Biochemist: The target is a Gp84-like domain-containing protein from Caudoviricetes.

Its sequence: MFTMTVTQIGTGKTGVVSASARQVVLDHLEASTKRNGFEVTWREPGVEGDVLRDGQIVATWEVTLS

The starting antibody Fv: VH: QVQLVQSGAEVKKPGSSVKVSCKASGGSLSYSAISWVRQAPGQGLEWMGWIIIVYGTTNYAQKFQGRVIITADESSNTAYMELNSLKSEDTAVYYCAKLDGDDEEDPLADFYYYLDIWGQGTMVTVSS VL: DIVLTQTPLSLPVSLGDQASISCRSSQSIDKNKGYNSLHWYLQKPGQSPKLLIYKISDRASGVPDRFSGSGSGTDFTLKISRVEAEDLGVYFCSQNHEGFYTTFGAGTKLELK

In silico complex, binder last:
């Protein structure tokens, strides 16, 4: 089970989704960010990175396997 | 404003399949998730799965895994739900609904998964 | 699966009454630092469900301020301060705490005495 965790900067609030395939949670992140005007970057492709608004990091994301 | 229009009522025999369509007008569904929810007569709501239209990415409720196939045609702005091996307990109204989490200030908006816009429903009757 | 238990299943009222509907989850649904993944829908006779309250307490567009939602942890409440005829129907709570997977309560029918 692959779990996407998005952690908001400053508040520490998290969003969590899980699926049997890594691409499902990655597609969700990309669709969500494009709909809401955020940008996604990665420090490691498919594993972790940042969510940006206007060039500023507003959240981090990571995918873990359980 | 997006509106979801579903295909008409169907009567099916046990063992057959049904495919219900859900067409959007008034906006693109490309990056939206479309959920399918059913309601047996006099019963509550049951989530079946969803699709991200642009990617074709699906996620199914475990109860329906192996029997449901959710697809989309981005060019026609239409999602489809096919349920196989129908049984009498599959008699229900089938709804499509748009997942909404549209908040520019909240990077977690789509993690709440509330269903804002619903189709009119499609009655599927399974009888021998 | 997270089970949502609604009480009561039937709520007879007179117009003008205050109404209160409970939704209780089998697990805490705000454990991840204030997730508000509990929502309420109203289904009027012969109609599709409509979003009423999202994120525990936020009213959907066009929903009058006589509707309010509250709660945390496992216990959530929808209140109607003064019931009107257009409020009659079945109320469902829903949750998606574990992400994509959504579950619904069994519904509470708000009906005239």
């Amino acid at each position: 089970m692959f779990t996407m965790t998005v952690t908001q900067i400053g508040t520490g609030k998290t969003g969590v989704v899980s699926a049997s395939a890594r691409q499902v949670v990655l597609d969700h992140l990309e669709a969500s960010t494009k709909r809401n005007g955020f940008e996604v970057t990665w420090r490691e492709p498919g594993v972790e990175g940042d969510v940006l608004r206007d060039g500023q990091i507003v959240a981090t994301w990571e995918v873990t396997l359980s | 404003q997006v509106q979801l229009v579903q295909s008409g009522a169907e009567v099916k025999k046990p063992g057959s399949s049904v495919k219900v369509s859900c067409k959007a007008s008034g906006g693109s569904l490309s990056y939206s998730a479309i959920s399918w929810v059913r309601q047996a007569p006099g019963q509550g709501l049951e989530w079946m799965g969803w699709i991200i239209i642009v990617y074709g990415t699906t996620n199914y409720a475990q109860k329906f895994q192996g029997r449901v196939i959710i697809t989309a045609d981005e060019s026609s702005n239409t999602a489809y739900m096919e349920l196989n091996s129908l049984k009498s307990e599959d008699t229900a109204v089938y709804y499509c609904a748009k997942l909404d989490g549209d908040d520019e200030e909240d990077p977690l908006a789509d993690f709440y998964y509330y269903l804002d816009i619903w189709g009119q429903g499609t009655m599927v009757t399974v009888s021998s | 699966d997270i089970v949502l238990t609604q009480t009561p299943l039937s709520l007879p009222v007179s117009l003008g009454d205050q109404a209160s509907i409970s939704c209780r989850s089998s697990q805490s649904i705000d454990k991840n630092k204030g997730y508000n993944s509990l929502h309420w829908y109203l289904q009027k006779p012969g109609q599709s469900p409509k979003l009423l309250i999202y994120k525990i307490s936020d009213r959907a567009s066009g929903v009058p301020d006589r509707f309010s939602g509250s709660g945390s942890g496992t216990d959530f409440t929808l209140k109607i301060s003064r019931v009107e005829a257009e409020d009659l129907g079945v109320y469902f709570c829903s949750q998606n705490h574990e992400g994509f997977y959504t579950t619904f309560g069994a519904g509470t029918k708000l009906e005239l005495k």

Structural biologist: Every structure here, and the effect of every replacement, is predicted rather than measured.

Biochemist: With H: and L: marking the sequentially numbered antibody chains, and target residues unprefixed, what do H:Asp106→Ser, L:Gly99→Arg and L:Phe100→Arg do?

Structural biologist: L:Phe100 rests on Val17, Ser18, Val24 and His28; the others only graze the target. The calculation disfavors this mutant. No reliable pose emerges; perhaps arginine suits that partly hydrophobic patch poorly.

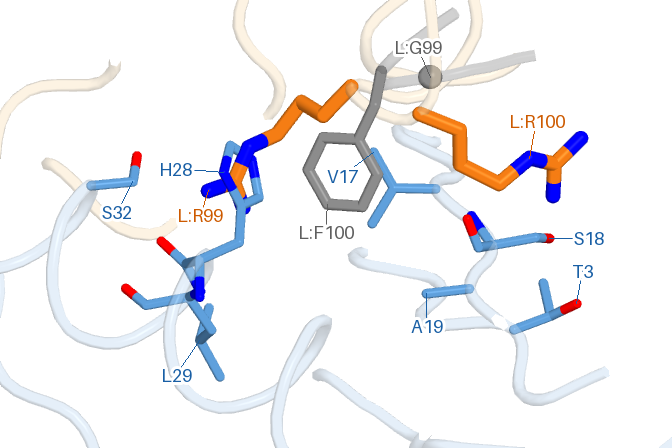
L:Gly99→Arg and L:Phe100→Arg overlaid on the parent's pose near Val17 and His28, with old side chains gray, new ones orange and target residues blue. Here and below, any dashes link polar atoms that lie close in one sampled model; the text follows the consensus of the predictions, so the two can differ.

Biochemist: What about H:Tyr55→Phe, H:Glu104→Thr, H:Asp110→Leu and L:Phe100→Leu?

Structural biologist: H:Tyr55 hydrogen-bonds to Glu30, H:Glu104 and H:Asp110 pair with Arg53 and Arg35 respectively, and L:Phe100 covers Val17 and His28. The modelled interface improves greatly, making this the parent. That hydrogen bond and both salt bridges go, but H:Leu110 lies against Ser32, Thr33 and Phe38, and L:Leu100 against Met1 and Ala19. Nonpolar packing may compensate, though no replacement is isolated.

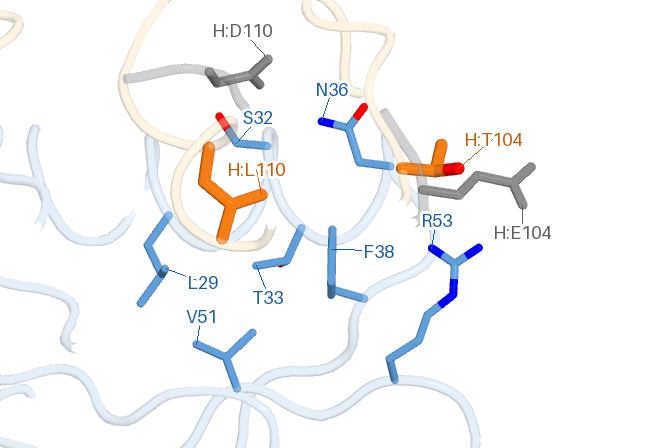
H:Asp110→Leu and H:Glu104→Thr near Ser32, Phe38 and Arg53.

Biochemist: And H:Phe55→Val, H:Gly101→Arg and L:Gly34→Arg?

Structural biologist: H:Phe55 contacts Asp27 and Glu30, H:Gly101 has a backbone hydrogen bond to Asn36, and L:Gly34 brushes Thr14. The mutant is disfavored. L:Arg34 reaches Val16, but losing the Glu30 contact and Asn36 bond may outweigh that.

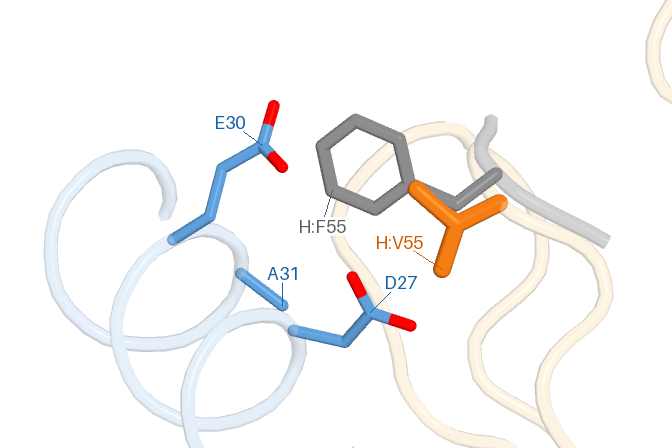
H:Phe55→Val beside Asp27, Glu30 and Ala31.

Biochemist: How about H:Tyr31→Ser with H:Phe111→Asn?

Structural biologist: H:Tyr31 meets Ala31, Lys34 and Arg35; H:Phe111 covers Met4, Val6 and Gly15 through Val17. The interface deteriorates sharply. Serine hardly reaches the target and asparagine holds no steady contact, suggesting that lost aromatic packing is costly.

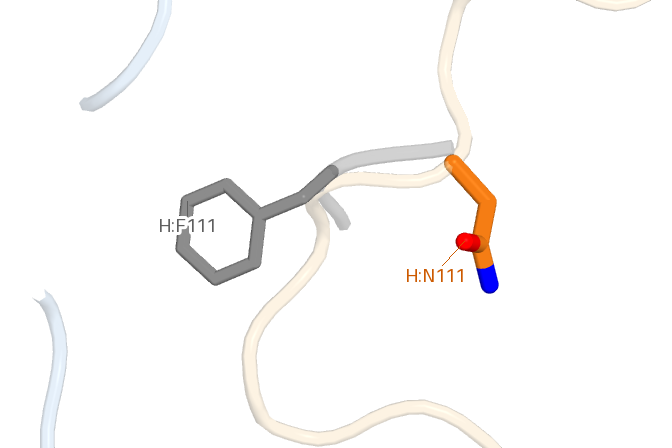
H:Phe111→Asn, with the parent overlaid on the mutant's pose.

Biochemist: And H:Phe111→Lys with L:Asn32→Met?

Structural biologist: H:Phe111 covers those same strands, while L:Asn32 skims Thr14. The prediction is essentially unchanged, so the parent stays. Lysine makes only glancing contacts, but H:Leu110 gains Val17 and H:Asp102 bonds to Asn36. Neighbors can apparently compensate for the ring.

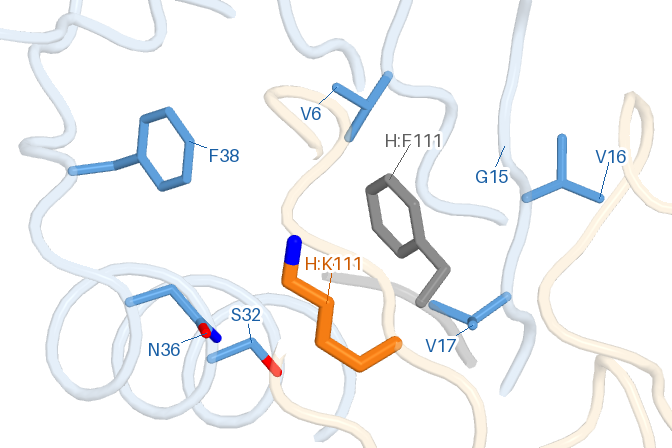
H:Phe111→Lys near Val6, Val17 and Ser32.

Biochemist: What happens with H:Thr104→Ile, H:Glu105→Leu and L:Leu100→Pro?

Structural biologist: H:Thr104 touches Asn36 and Arg53, H:Glu105 grazes Phe38, and L:Leu100 meets Met1 and Ala19. The calculation strongly disfavors the mutant. Its placement is uncertain; proline might distort CDR-L3.

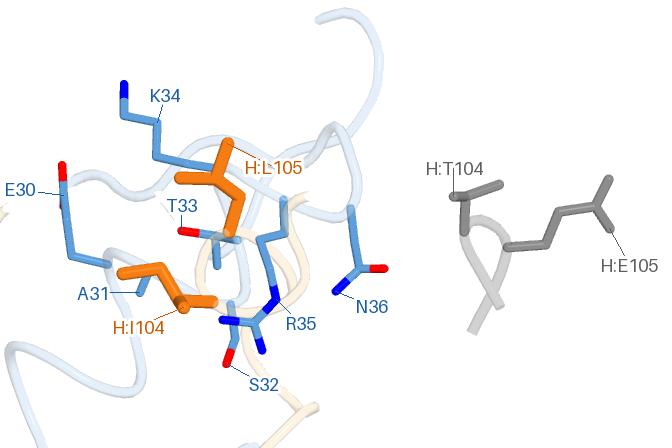
H:Thr104→Ile and H:Glu105→Leu overlaid on the parent's pose, with Arg35 and Asn36.

Biochemist: And H:Ser32→Leu with H:Ile52→Pro?

Structural biologist: H:Ser32 brushes Arg35, and H:Ile52 sits against Asp27 and Ala31 on the target's helix. The interface deteriorates greatly. Without a dependable pose, I can only suspect that proline disturbs CDR-H2.

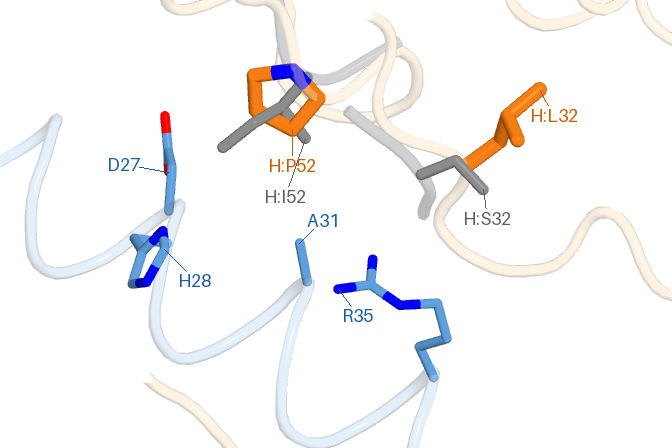
H:Ile52→Pro and H:Ser32→Leu near Asp27, Ala31 and Arg35.

Biochemist: What of H:Thr57→Asp, H:Thr58→Phe, H:Asp102→Ser and H:Leu110→Pro?

Structural biologist: H:Thr57 hydrogen-bonds to Asp27, and H:Leu110 has a backbone bond to Ser32; the others scarcely touch. This is strongly disfavored. No pose is trustworthy, but aspartate could repel Asp27, and proline restricts the backbone and removes its amide hydrogen.

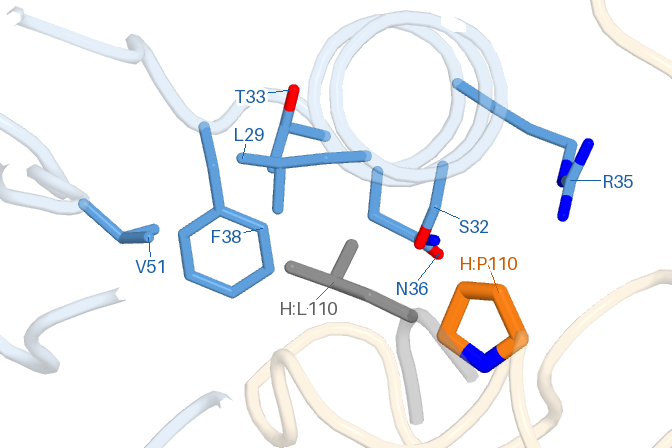
H:Leu110→Pro near Ser32, Thr33 and Phe38.

Biochemist: And H:Ser32→Ile with H:Thr104→Glu?

Structural biologist: H:Ser32 skims Arg35; H:Thr104 contacts Asn36 and has a backbone bond to Arg53. The interface improves, and this becomes the parent. H:Ile32 has no steady contact and H:Glu104 only grazes Asn36, Phe38 and Arg53, so the contacts don't explain the gain.

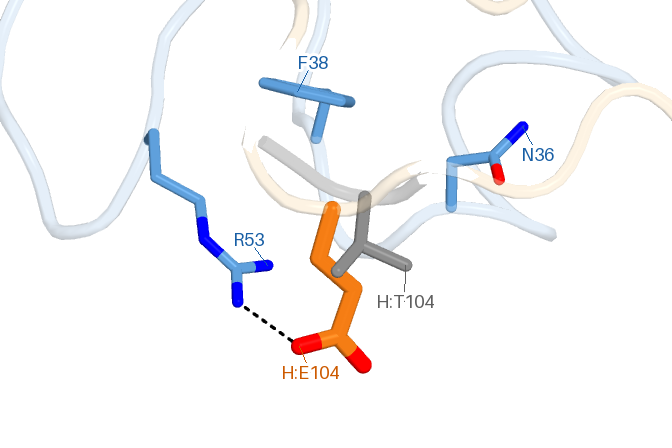
H:Thr104→Glu beside Asn36, Phe38 and Arg53.

Biochemist: How do H:Asp102→Ile, H:Asp106→Phe and H:Phe111→Asn fare?

Structural biologist: Both aspartates are peripheral, while H:Phe111 lies on Val6, Gly15 and Val17. The calculation disfavors the combination. H:Phe106 gains Gln8, Lys13 and Thr14, but H:Asn111 loses its hold, and the new packing may not make up for that.

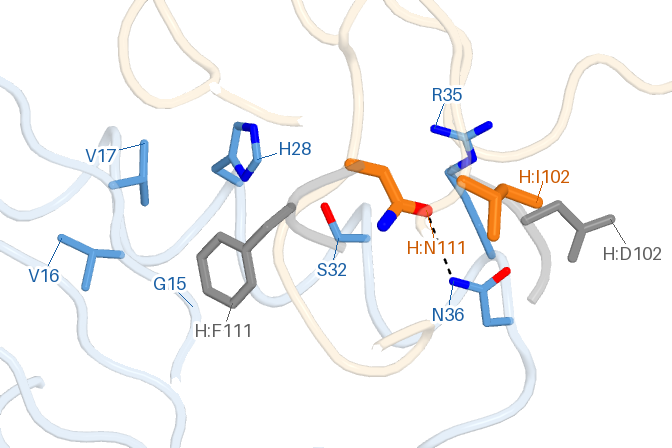
H:Phe111→Asn and H:Asp102→Ile with Gly15, Val17 and Asn36.

Biochemist: And H:Tyr31→Gln, H:Gly101→Ala, H:Tyr113→Ser and L:Gly99→Val?

Structural biologist: H:Tyr31 engages Ala31, Lys34 and Arg35; the rest touch lightly. The interface deteriorates markedly. Yet glutamine keeps those contacts, H:Ala101 bonds to Asn36 and L:Val99 meets Ser18. L:Tyr35 loses Gly15, but that hardly explains so large a decline.

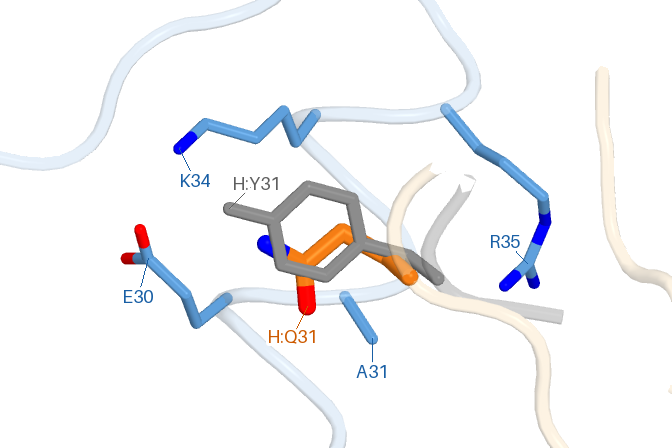
H:Tyr31→Gln beside Ala31, Lys34 and Arg35.

Biochemist: What about H:Leu110→Asp, H:Tyr113→His and L:Lys33→Ser?

Structural biologist: H:Leu110 now rests on Leu29 and Ser32, H:Tyr113 brushes His28, and L:Lys33 shares a backbone bond with Thr14. The calculation strongly favors this mutant, which becomes the parent. H:Asp110 forms a salt bridge with Arg35 and a hydrogen bond to Asn36, H:His113 hydrogen-bonds to His28, and L:Ser33 merely skims Thr14. Polar pairing with the helix probably helps. Still, the opposite replacement at H:110 belongs to another favored mutant, so aspartate alone can't take the credit.

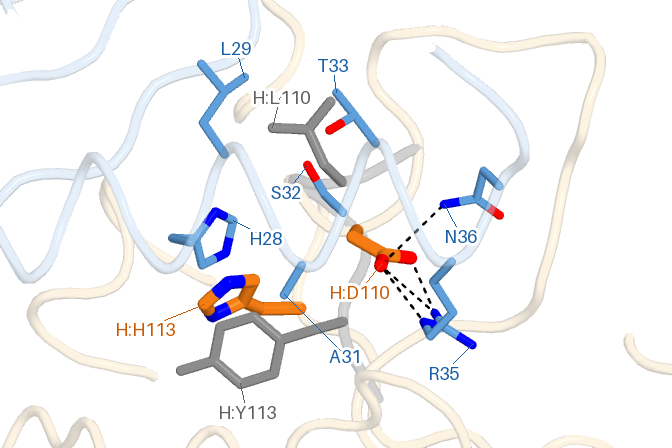
H:Leu110→Asp and H:Tyr113→His near His28, Arg35 and Asn36.

Biochemist: And H:Thr58→Val, H:Asp102→Leu, H:Leu108→Met and L:Tyr35→Lys?

Structural biologist: H:Thr58 grazes Val24, H:Asp102 pairs with Arg35, H:Leu108 covers Val6, Lys13 and Thr14, and L:Tyr35 holds Thr14 and Val16. The interface deteriorates steeply. Methionine packs similarly, so likelier causes are the lost salt bridge and L:Lys35 disengaging from the strand.

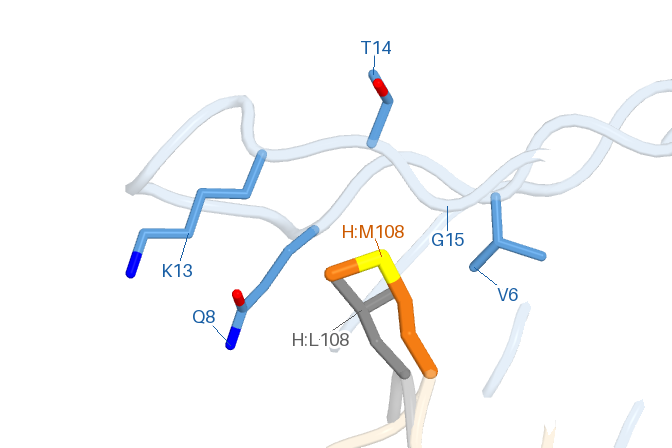
H:Leu108→Met near Val6, Lys13 and Thr14.

Biochemist: What follows from H:Phe55→Lys, H:Glu104→Met and H:Asp110→Ser?

Structural biologist: H:Phe55 lies against Asp27 and Glu30, while the acids pair with Arg53 and Arg35. The mutant is heavily disfavored. H:Lys55 gains a salt bridge to Glu30, and H:Asp100 one to Arg35, but these apparently don't replace what is lost, including contacts elsewhere with Gln8, Ser18 and His28.

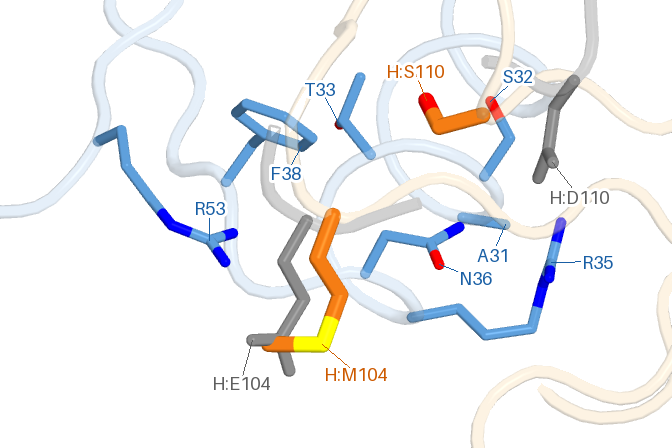
H:Asp110→Ser and H:Glu104→Met near Arg35, Asn36 and Arg53.

Biochemist: And H:Trp50→Ile, H:Ile52→Arg, L:Glu98→Lys and L:Leu100→Trp?

Structural biologist: Both heavy-chain residues contact His28, and both light-chain residues Ser18. The interface deteriorates greatly. L:Trp100 reaches Val17 and His28, but H:Ile50 and H:Thr57 lose their contacts, and L:Lys98 keeps only its backbone bond. H:Arg52 bonds to His28 yet approaches Arg35, probably adding repulsion.

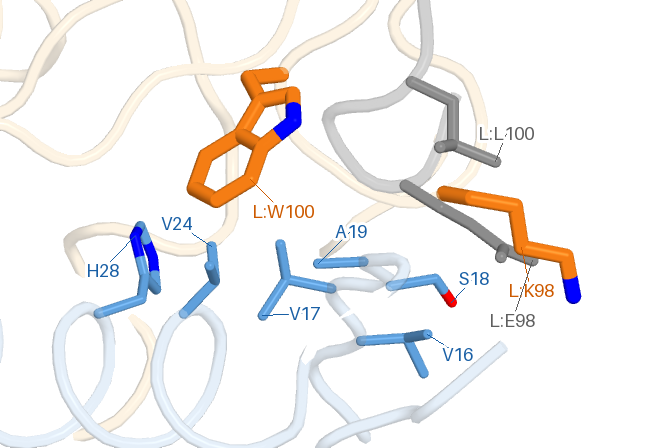
L:Leu100→Trp and L:Glu98→Lys near Ser18 and His28, with the parent overlaid on the mutant's pose.

Biochemist: How about H:Trp50→Ile, H:Lys98→Trp and L:Leu100→Tyr?

Structural biologist: H:Trp50 leans on His28, H:Lys98 sits near the like-charged Arg35, and L:Leu100 touches Met1 and Ser18. The calculation strongly disfavors this. Neither new heavy-chain residue holds the target, L:Tyr100 bonds to His28, and H:Tyr31 loses Ala31 and Lys34. Moving bulk around His28 may unsettle the grip on the helix.

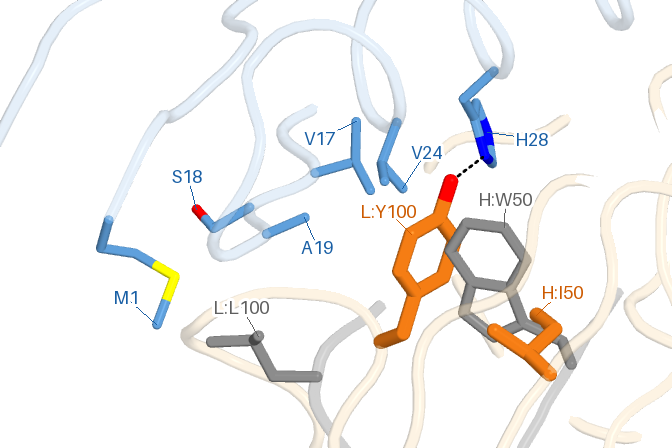
L:Leu100→Tyr and H:Trp50→Ile near Val17, Val24 and His28.

Biochemist: Which design comes out best?

Structural biologist: The one carrying H:Ser32→Ile, H:Tyr55→Phe, H:Tyr113→His, L:Lys33→Ser and L:Phe100→Leu, with H:Glu104 and H:Asp110 restored. It is strongly favored over the start, and its interface is confidently predicted.

Its sequence: VH: QVQLVQSGAEVKKPGSSVKVSCKASGGSLSYIAISWVRQAPGQGLEWMGWIIIVFGTTNYAQKFQGRVIITADESSNTAYMELNSLKSEDTAVYYCAKLDGDDEEDPLADFYHYLDIWGQGTMVTVSS VL: DIVLTQTPLSLPVSLGDQASISCRSSQSIDKNSGYNSLHWYLQKPGQSPKLLIYKISDRASGVPDRFSGSGSGTDFTLKISRVEAEDLGVYFCSQNHEGLYTTFGAGTKLELK

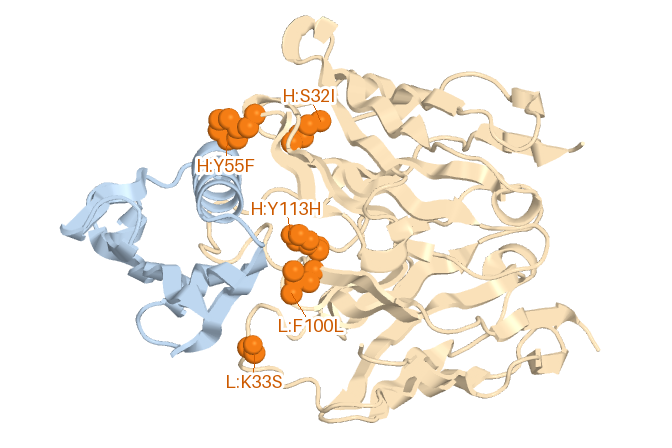
The whole complex, target pale blue and antibody pale orange, with side chains differing from the start as orange spheres.

Biochemist: So what does this target want from a binder?

Structural biologist: The predictions favor a CDR-H3 that combines acids with hydrophobic packing. H:Asp102 and H:Asp110 face Arg35, and H:Glu104 faces Arg53, while H:Pro107, H:Leu108 and H:Phe111 cover the surface around Phe38, Val6 and Val17. Leucine at H:110 and lysine at H:111 are each tolerated in some settings.

Along the helix, they favor aromatic or bulky nonpolar residues at H:31, H:50, H:52 and H:55, with hydrogen bonds from H:Thr57 to Asp27 and H:His113 to His28. L:Tyr35 and L:Glu98 hold the strand from Thr14 to Ser18 through backbone bonds and packing, beside a medium-sized aliphatic residue at L:100.

They disfavor mutants with new prolines at contact positions, asparagine at H:111, isoleucine at H:50, or positive charges at H:52, L:35 and L:100. Because the replacements come in groups, each individual preference remains an inference.